# Side-chain replacements in an antibody Fv directed at a RelE/StbE toxin

The target is a bacterial mRNA interferase toxin of the RelE/StbE family, part of a type II toxin-antitoxin system.

Target sequence: MIRVIYARAFDKQYKKLPAPLRLKFKERRDIFLEDPLSPILNKHKLHGEYGGLFGINVTGDYRAVYRNIDEETIEFIAIGTHHQLYGS

Starting Fv, with each chain numbered sequentially: VH: EVQLLESGGGLVQPGGSLRLSCAASGFTFSDYAMMWVRQAPGKGLEWVSSINKDGSSTFYADTVKGRFTISRDNSKNTLYLQMNSLRAEDTAVYYCARGRGSSPALVAYWGQGTLVTVSS VL: QSALTQPASVSGSPGQSITISCTGTSSNNLGKKYVSWYQQHPGKAPKLMIYDDDQRRSGVSNRFSGSKSGNTASLTISGLQAEDEADYYCSSYPSRSTRVFGTGTKVTVL

Backbone model:
Amino acid sequence: MIRVIYARAFDKQYKKLPAPLRLKFKERRDIFLEDPLSPILNKHKLHGEYGGLFGINVTGDYRAVYRNIDEETIEFIAIGTHHQLYGS
Amino acid sequence: EVQLLESGGGLVQPGGSLRLSCAASGFTFSDYAMMWVRQAPGKGLEWVSSINKDGSSTFYADTVKGRFTISRDNSKNTLYLQMNSLRAEDTAVYYCARGRGSSPALVAYWGQGTLVTVSS
Amino acid sequence: QSALTQPASVSGSPGQSITISCTGTSSNNLGKKYVSWYQQHPGKAPKLMIYDDDQRRSGVSNRFSGSKSGNTASLTISGLQAEDEADYYCSSYPSRSTRVFGTGTKVTVL
């Protein structure tokens, strides 16, 4: 199984989310661990300040940002709405 | 340390059958998708088959559908490839391969391969 | 189904940089796929070098870099060394069960 770690910024953002949204993230994370290329995730490369990182869809509006630490480990960096993460 | 050790290769006549095994260690086998990839002598890599972590989904290249069967025994940490109706063009080194986590999309680890020769 | 197209061979002198191209087809366009690269020394199993277009596997020298533009992916080896002499394969991986490898490129260090 891919090892998952969480940045402090992610933890702060995550604990502010309503419970249904936290549950939705866990569902998407589990799908990601099974198949990161699952169409529902819409895995995509990011630009700008998140250049070199990847995004996945949590809901129609919410996104999670991750990076590859190595081939066995990923780190979730941030979670929020499209505007909160990419706003400018 | 991830290790994949193939066995069961050898010389077989056309129309014959052979069963390959791949012993896995160094990781929780039941958490990972597994694959077979082959390479004919002097040729490139060709994906053969994939199986998800619990064996509920299997996938095959068109060149082997109906003749080859991938399976796994998670209690024995072993991946299998049953090869029936073998043809000369099936002659290749067969590699056991592990995905990245439960996904077969990336071939993260490879065994050393086992040679299958199909000839009269 | 269709193999990704790579040059049959590429050569360079020690210390030089070389680039290996990997071109998709109209039906397997790389612009919307992720590409990985594998190194294979003679008589040995392939080894994953690059995944997700440009992500180096842990332990792979930073002399190896991947990139992709449109329907063409590239592997660049800088500071070419004798140990880099091997066959190199690109591969595309969709979200589904199907996997396609490139035709392979033999790298020769002169």

All structures and binding outcomes described here are computed predictions, not measurements.

## The target's E71, K43 and N terminus

The first variant is heavy D31->M/light R57->Q/light P94->D. In the starting design, the initial reference, R57 packs against target E71 and forms a salt bridge with it, while D31 and P94 only graze target M1 and L37. The variant is predicted to bind far more weakly than the reference. It has no reliable pose. The missing charge opposite E71 is a plausible cause, but the three replacements cannot be separated.

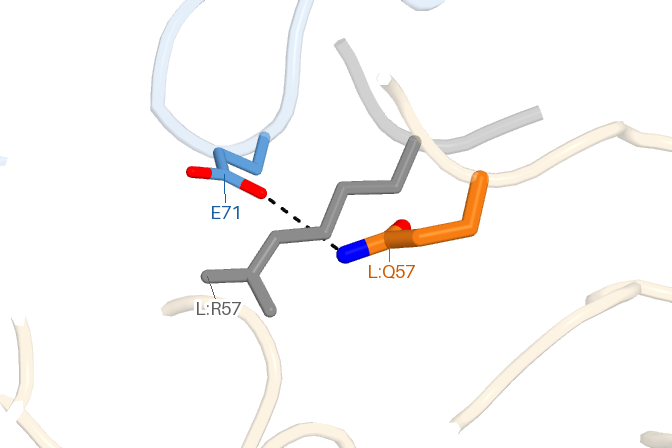
Light R57->Q beside target E71, with the old side chain gray, the new one orange and the target blue. These views use one predicted model apiece and draw its polar contacts as dashes; the text goes by what most predictions agree on, which may be fewer bonds.

Light D52->S replaces a CDR-L2 aspartate that pairs with target K43, lies against F54 and hydrogen-bonds to N68. Set against the reference, its predicted binding is far inferior. The Fv can no longer be placed with confidence. Serine is shorter and uncharged, which suggests that the site depends on a carboxylate within reach of K43.

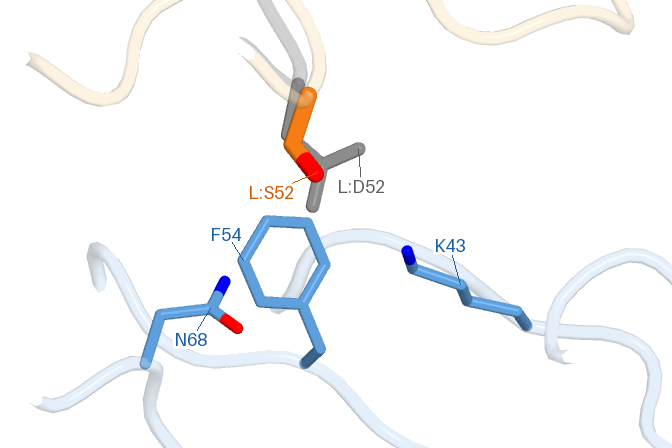
Light D52->S with target K43, F54 and N68.

Heavy Y32->F removes the hydroxyl from a tyrosine that rests on target M1 and hydrogen-bonds to its backbone. The replacement is computed to be roughly neutral for binding, and tyrosine stays. Phenylalanine still rests on M1, so the lost hydrogen bond appears to contribute little.

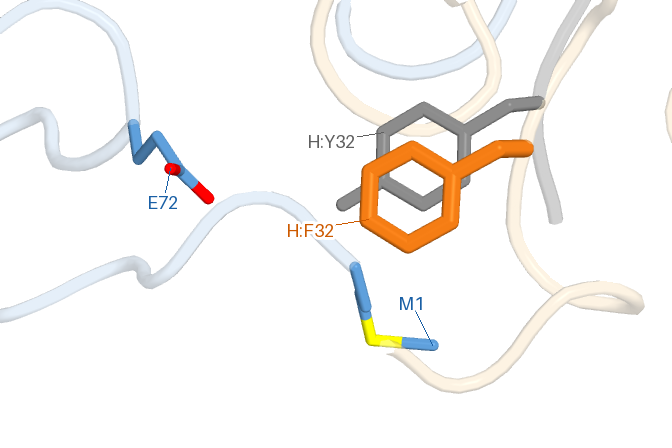
Heavy Y32->F with target M1 and E72.

## The L37 patch and CDR-H3

Light Y93->H alters a CDR-L3 ring that lies against target L37. The variant is predicted to bind more tightly and becomes the reference. Histidine keeps the L37 contact, heavy A105 now joins it there, and heavy Y109 packs against and hydrogen-bonds to target E72. The smaller ring may let the Fv settle slightly differently, favoring these heavy-chain contacts.

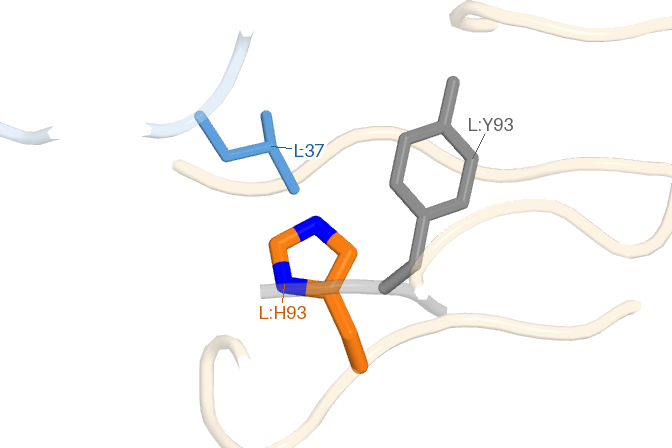
Light Y93->H with target L37.

The next variant is heavy R100->M/light Y34->E/light D53->N. R100 lies against target I2 and E71 and hydrogen-bonds to N68 and the E71 backbone. Y34 covers target L37, K43 and F54 and bonds to the K43 backbone, while D53 pairs with target K45. Compared with the reference, the variant's modelled binding proves far inferior, and no dependable pose emerges. Losing arginine's hydrogen-bond donors, a broad aromatic face or a charge pair could each be responsible.

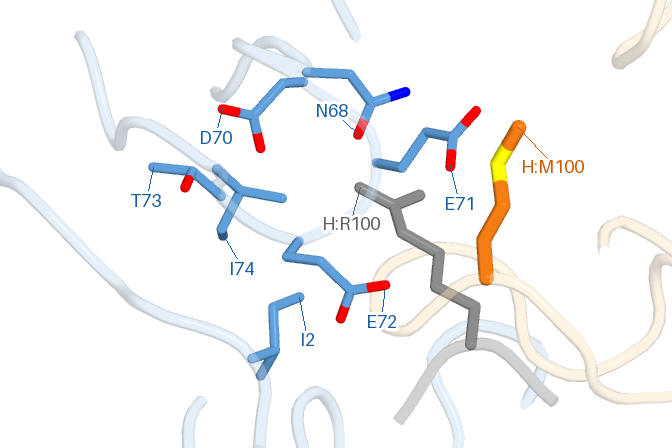
Heavy R100->M with target I2, N68 and D70 through I74.

Heavy D54->G/A108->L changes two residues that have no steady contact with the target. The pair is a predicted gain for binding and is carried forward. G54 remains out of contact, whereas L108 packs against target E71 and E72, and heavy Y109 gives up its packing on E72. Leucine probably reaches the nonpolar stems of the glutamates where alanine falls short, although a contribution from G54 cannot be excluded.

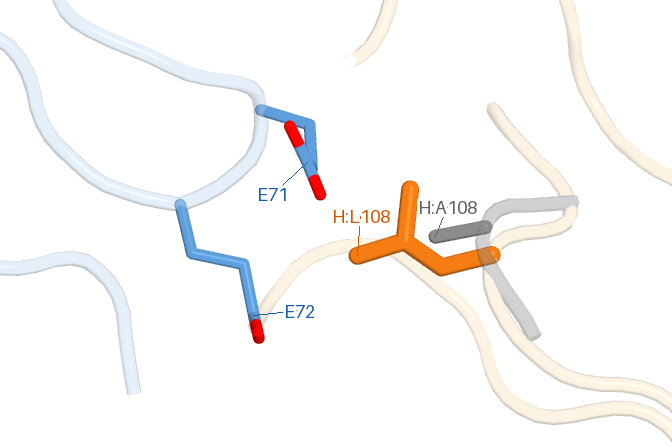
Heavy A108->L with target E71 and E72.

## The acidic loop and flanking contacts

Light Y51->L replaces a framework tyrosine that lies against target N68 and E71 and hydrogen-bonds to the backbone of D70 and E71. Relative to the reference, the variant is expected to bind much more weakly. Leucine makes no lasting contact. Nearby, light D54 loses a salt bridge to target K45, against which light D53 now packs. Both the reach and the hydroxyl of tyrosine seem suited to holding this loop, and leucine supplies neither.

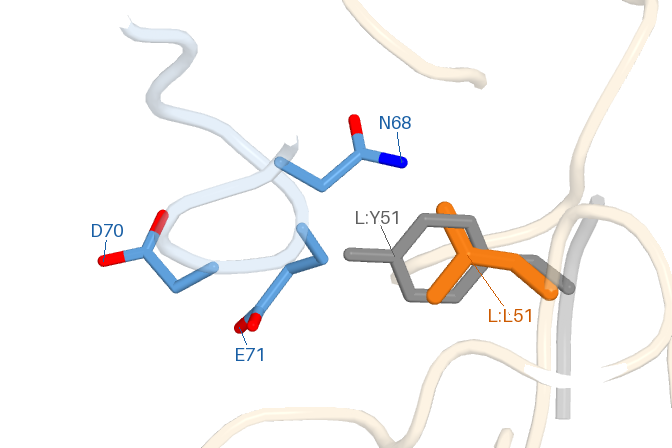
Light Y51->L with target N68, D70 and E71.

In heavy G101->D/heavy L108->F/light D52->Y, the original glycine only brushes target M1, the leucine lies on E71 and E72, and the aspartate engages K43, F54 and N68. Against the reference, predicted binding is far inferior. No trustworthy pose remains. Removal of D52 may suffice, given the result with serine, so the two heavy-chain replacements cannot be judged individually.

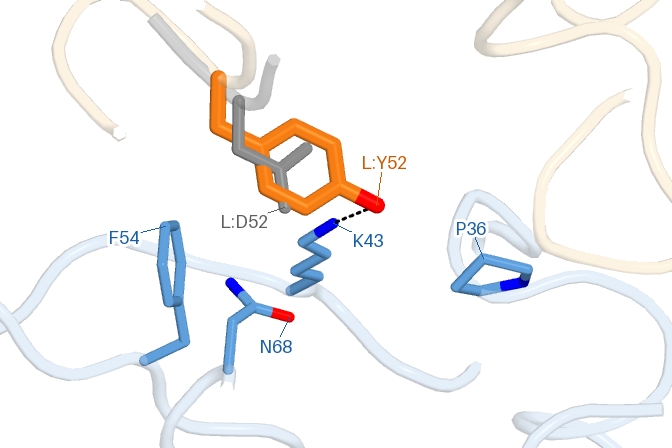
Light D52->Y with target P36, K43, F54 and N68.

Heavy L108->A/light R57->N/light R96->Y alters both the leucine and the arginine that contact target E71, along with a CDR-L3 arginine that pairs with target D35 and touches P39. The combination is a large predicted loss for binding. A108 falls out of contact, N57 scarcely reaches E71, and Y96 lies on D35 and P39 without the charge pair. Heavy R100 also loses its I2 contact and its hydrogen bonds to N68 and E71. New contacts from heavy D31 to target M1 and heavy Y32 to E72 apparently cannot offset the loosened hold on the acidic residues.

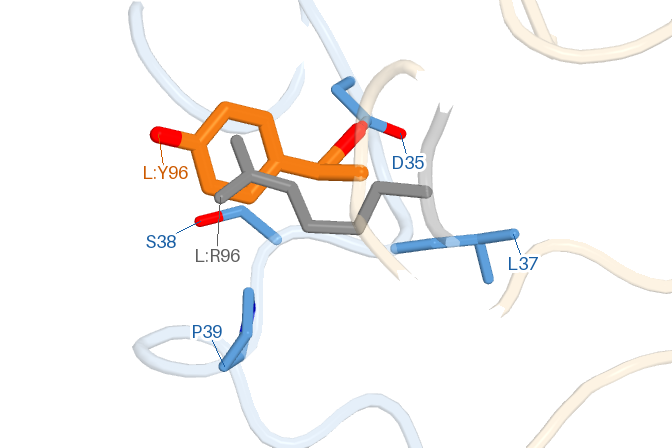
Light R96->Y with target D35, L37, S38 and P39.

Heavy K53->H/light R57->N replaces the salt-bridge partners of target E34 and E71, respectively. This variant is predicted to bind far less tightly than the reference. H53 hardly meets E34, and N57 packs against E71 but carries no charge. Heavy S103 gains a backbone hydrogen bond to E34, while light Y51 loses its bond to the E71 backbone. The lost charge pairs are the likely cause, in unknown proportions.

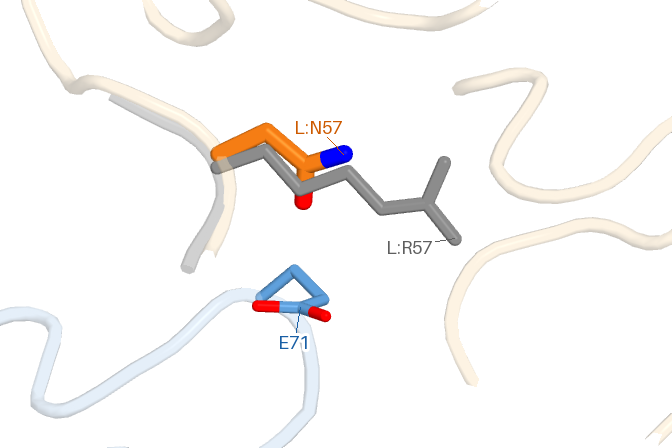
Light R57->N with target E71.

Heavy Y32->W/light Y51->H exchanges the tyrosine on target M1 and the tyrosine on the N68 to E71 stretch for other aromatic residues. When the variant is set against the reference, its computed binding is inferior. W32 contacts M1 and E72, but H51 only grazes N68. Light D53 gains packing on target K45, while heavy L108 leaves E72, light D52 loses its bond to N68, and light R57 stops packing on E71. As with leucine, a shorter residue at light 51 probably fails to hold the loop, though tryptophan may share responsibility.

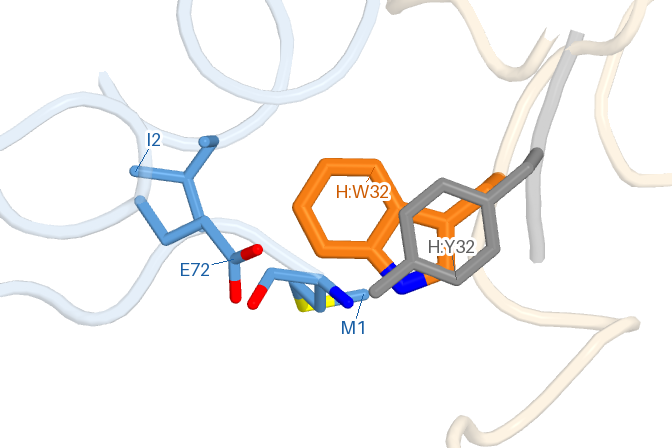
Heavy Y32->W with target M1, I2 and E72.

## The periphery and CDR-L2

Light P94->V changes a CDR-L3 proline that has no stable target contact in the reference. It is predicted to be about neutral for binding and is not retained. Valine also stays clear of the target, which presumably explains the tolerance.

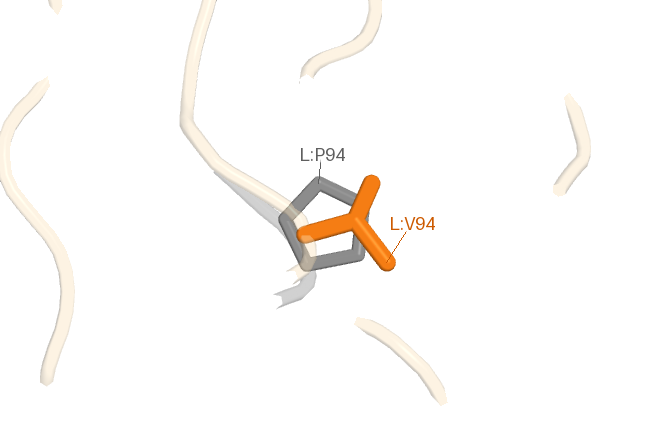
Light P94->V, with no target residue near enough to be shown.

Heavy P104->R/light N28->V/light R99->L involves three loop residues, none steadily touching the target. The variant is predicted to bind more tightly than the reference and takes its place. The new side chains form no steady contacts either, so the contacts do not explain the gain, and no single replacement can be credited.

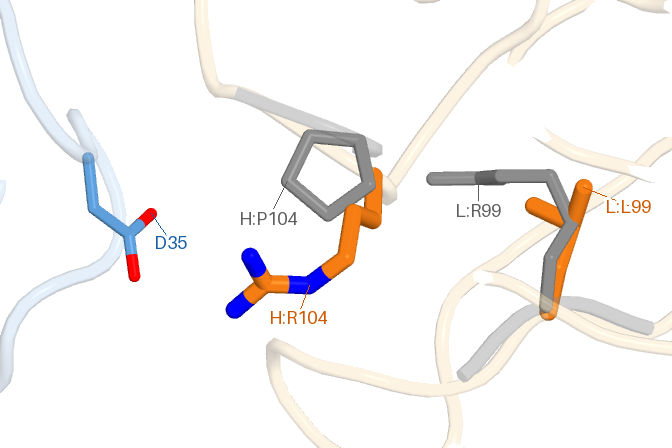
Heavy P104->R and light R99->L with target D35.

Heavy L108->P/light D52->G/light Q55->K replaces the leucine on target E71 and E72, the aspartate on K43 and F54, and a glutamine that lies against F54 and hydrogen-bonds to N68. Next to the reference, its expected binding is far inferior, with no confident placement on the target. Exchanging an acid for glycine while adding a lysine probably suits the region around K43 poorly, and proline may also distort CDR-H3.

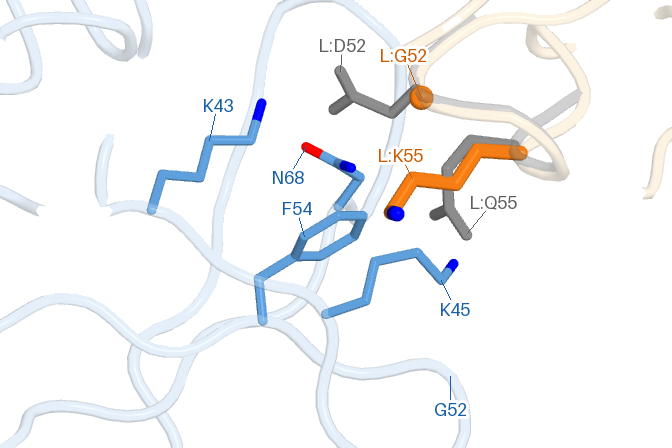
Light Q55->K and D52->G, overlaid on the earlier design's pose, with target K43, K45, G52, F54 and N68.

Heavy R98->E/light D52->M replaces the charged partners of target E72 and K43, respectively. The pair is a large computed loss for binding, and the pose is again uncertain. Glutamate would be expected to repel E72, and methionine cannot pair with K43. The charge reversal is not isolated, since every variant lacking D52 loses its pose.

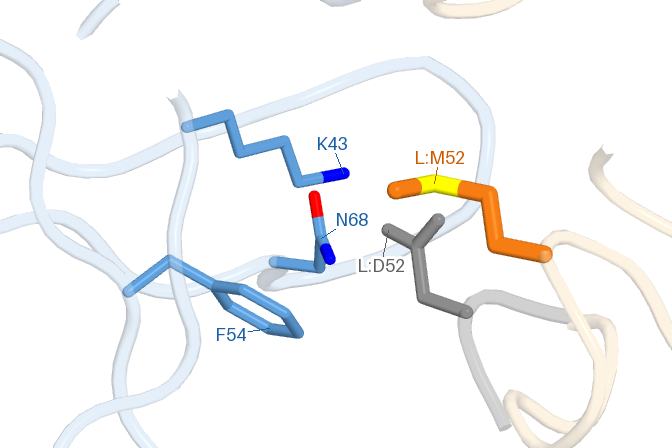
Light D52->M with target K43, F54 and N68.

## The interface as a whole

The best design combines heavy D54->G/P104->R/A108->L with light N28->V/Y93->H/R99->L. Its interface is modelled with confidence, and it is predicted to bind far better than the starting Fv.

Final sequence: VH: EVQLLESGGGLVQPGGSLRLSCAASGFTFSDYAMMWVRQAPGKGLEWVSSINKGGSSTFYADTVKGRFTISRDNSKNTLYLQMNSLRAEDTAVYYCARGRGSSRALVLYWGQGTLVTVSS VL: QSALTQPASVSGSPGQSITISCTGTSSVNLGKKYVSWYQQHPGKAPKLMIYDDDQRRSGVSNRFSGSKSGNTASLTISGLQAEDEADYYCSSHPSRSTLVFGTGTKVTVL

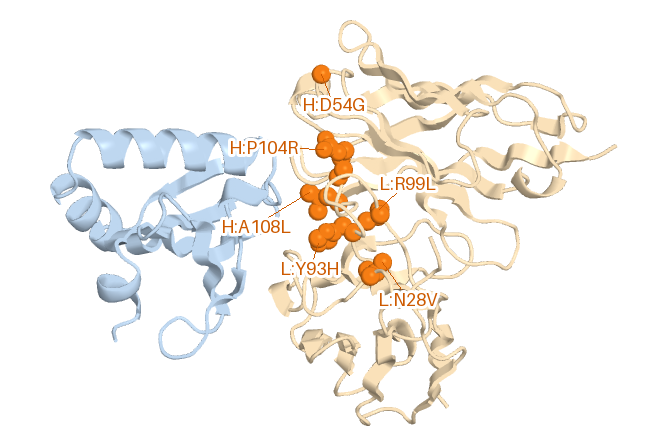
The final complex, with the target pale blue, the Fv pale orange and side chains that differ from the start as orange spheres.

The predictions favor, most clearly, an aspartate at light 52 facing target K43 and a tyrosine at light 51 bonding to the backbone of the acidic loop. Each is costly to replace alone.

Evidence from combined replacements also favors positive partners for the target's acids: light R57 for E71, heavy R98 for E72, heavy K53 for E34 and light R96 for D35. It likewise supports keeping heavy R100 and light Q55 as hydrogen-bond partners of N68, and light Y34 as a broad ring over L37, K43 and F54. Leucine at heavy 108 appears to suit the stems of E71 and E72, and histidine is preferred to tyrosine at light 93, beside L37.

Heavy 32 tolerates phenylalanine and light 94 tolerates valine. The changes to avoid, on these predictions, are neutralizing or reversing the paired charges and shortening the side chains that reach the target's acidic loop.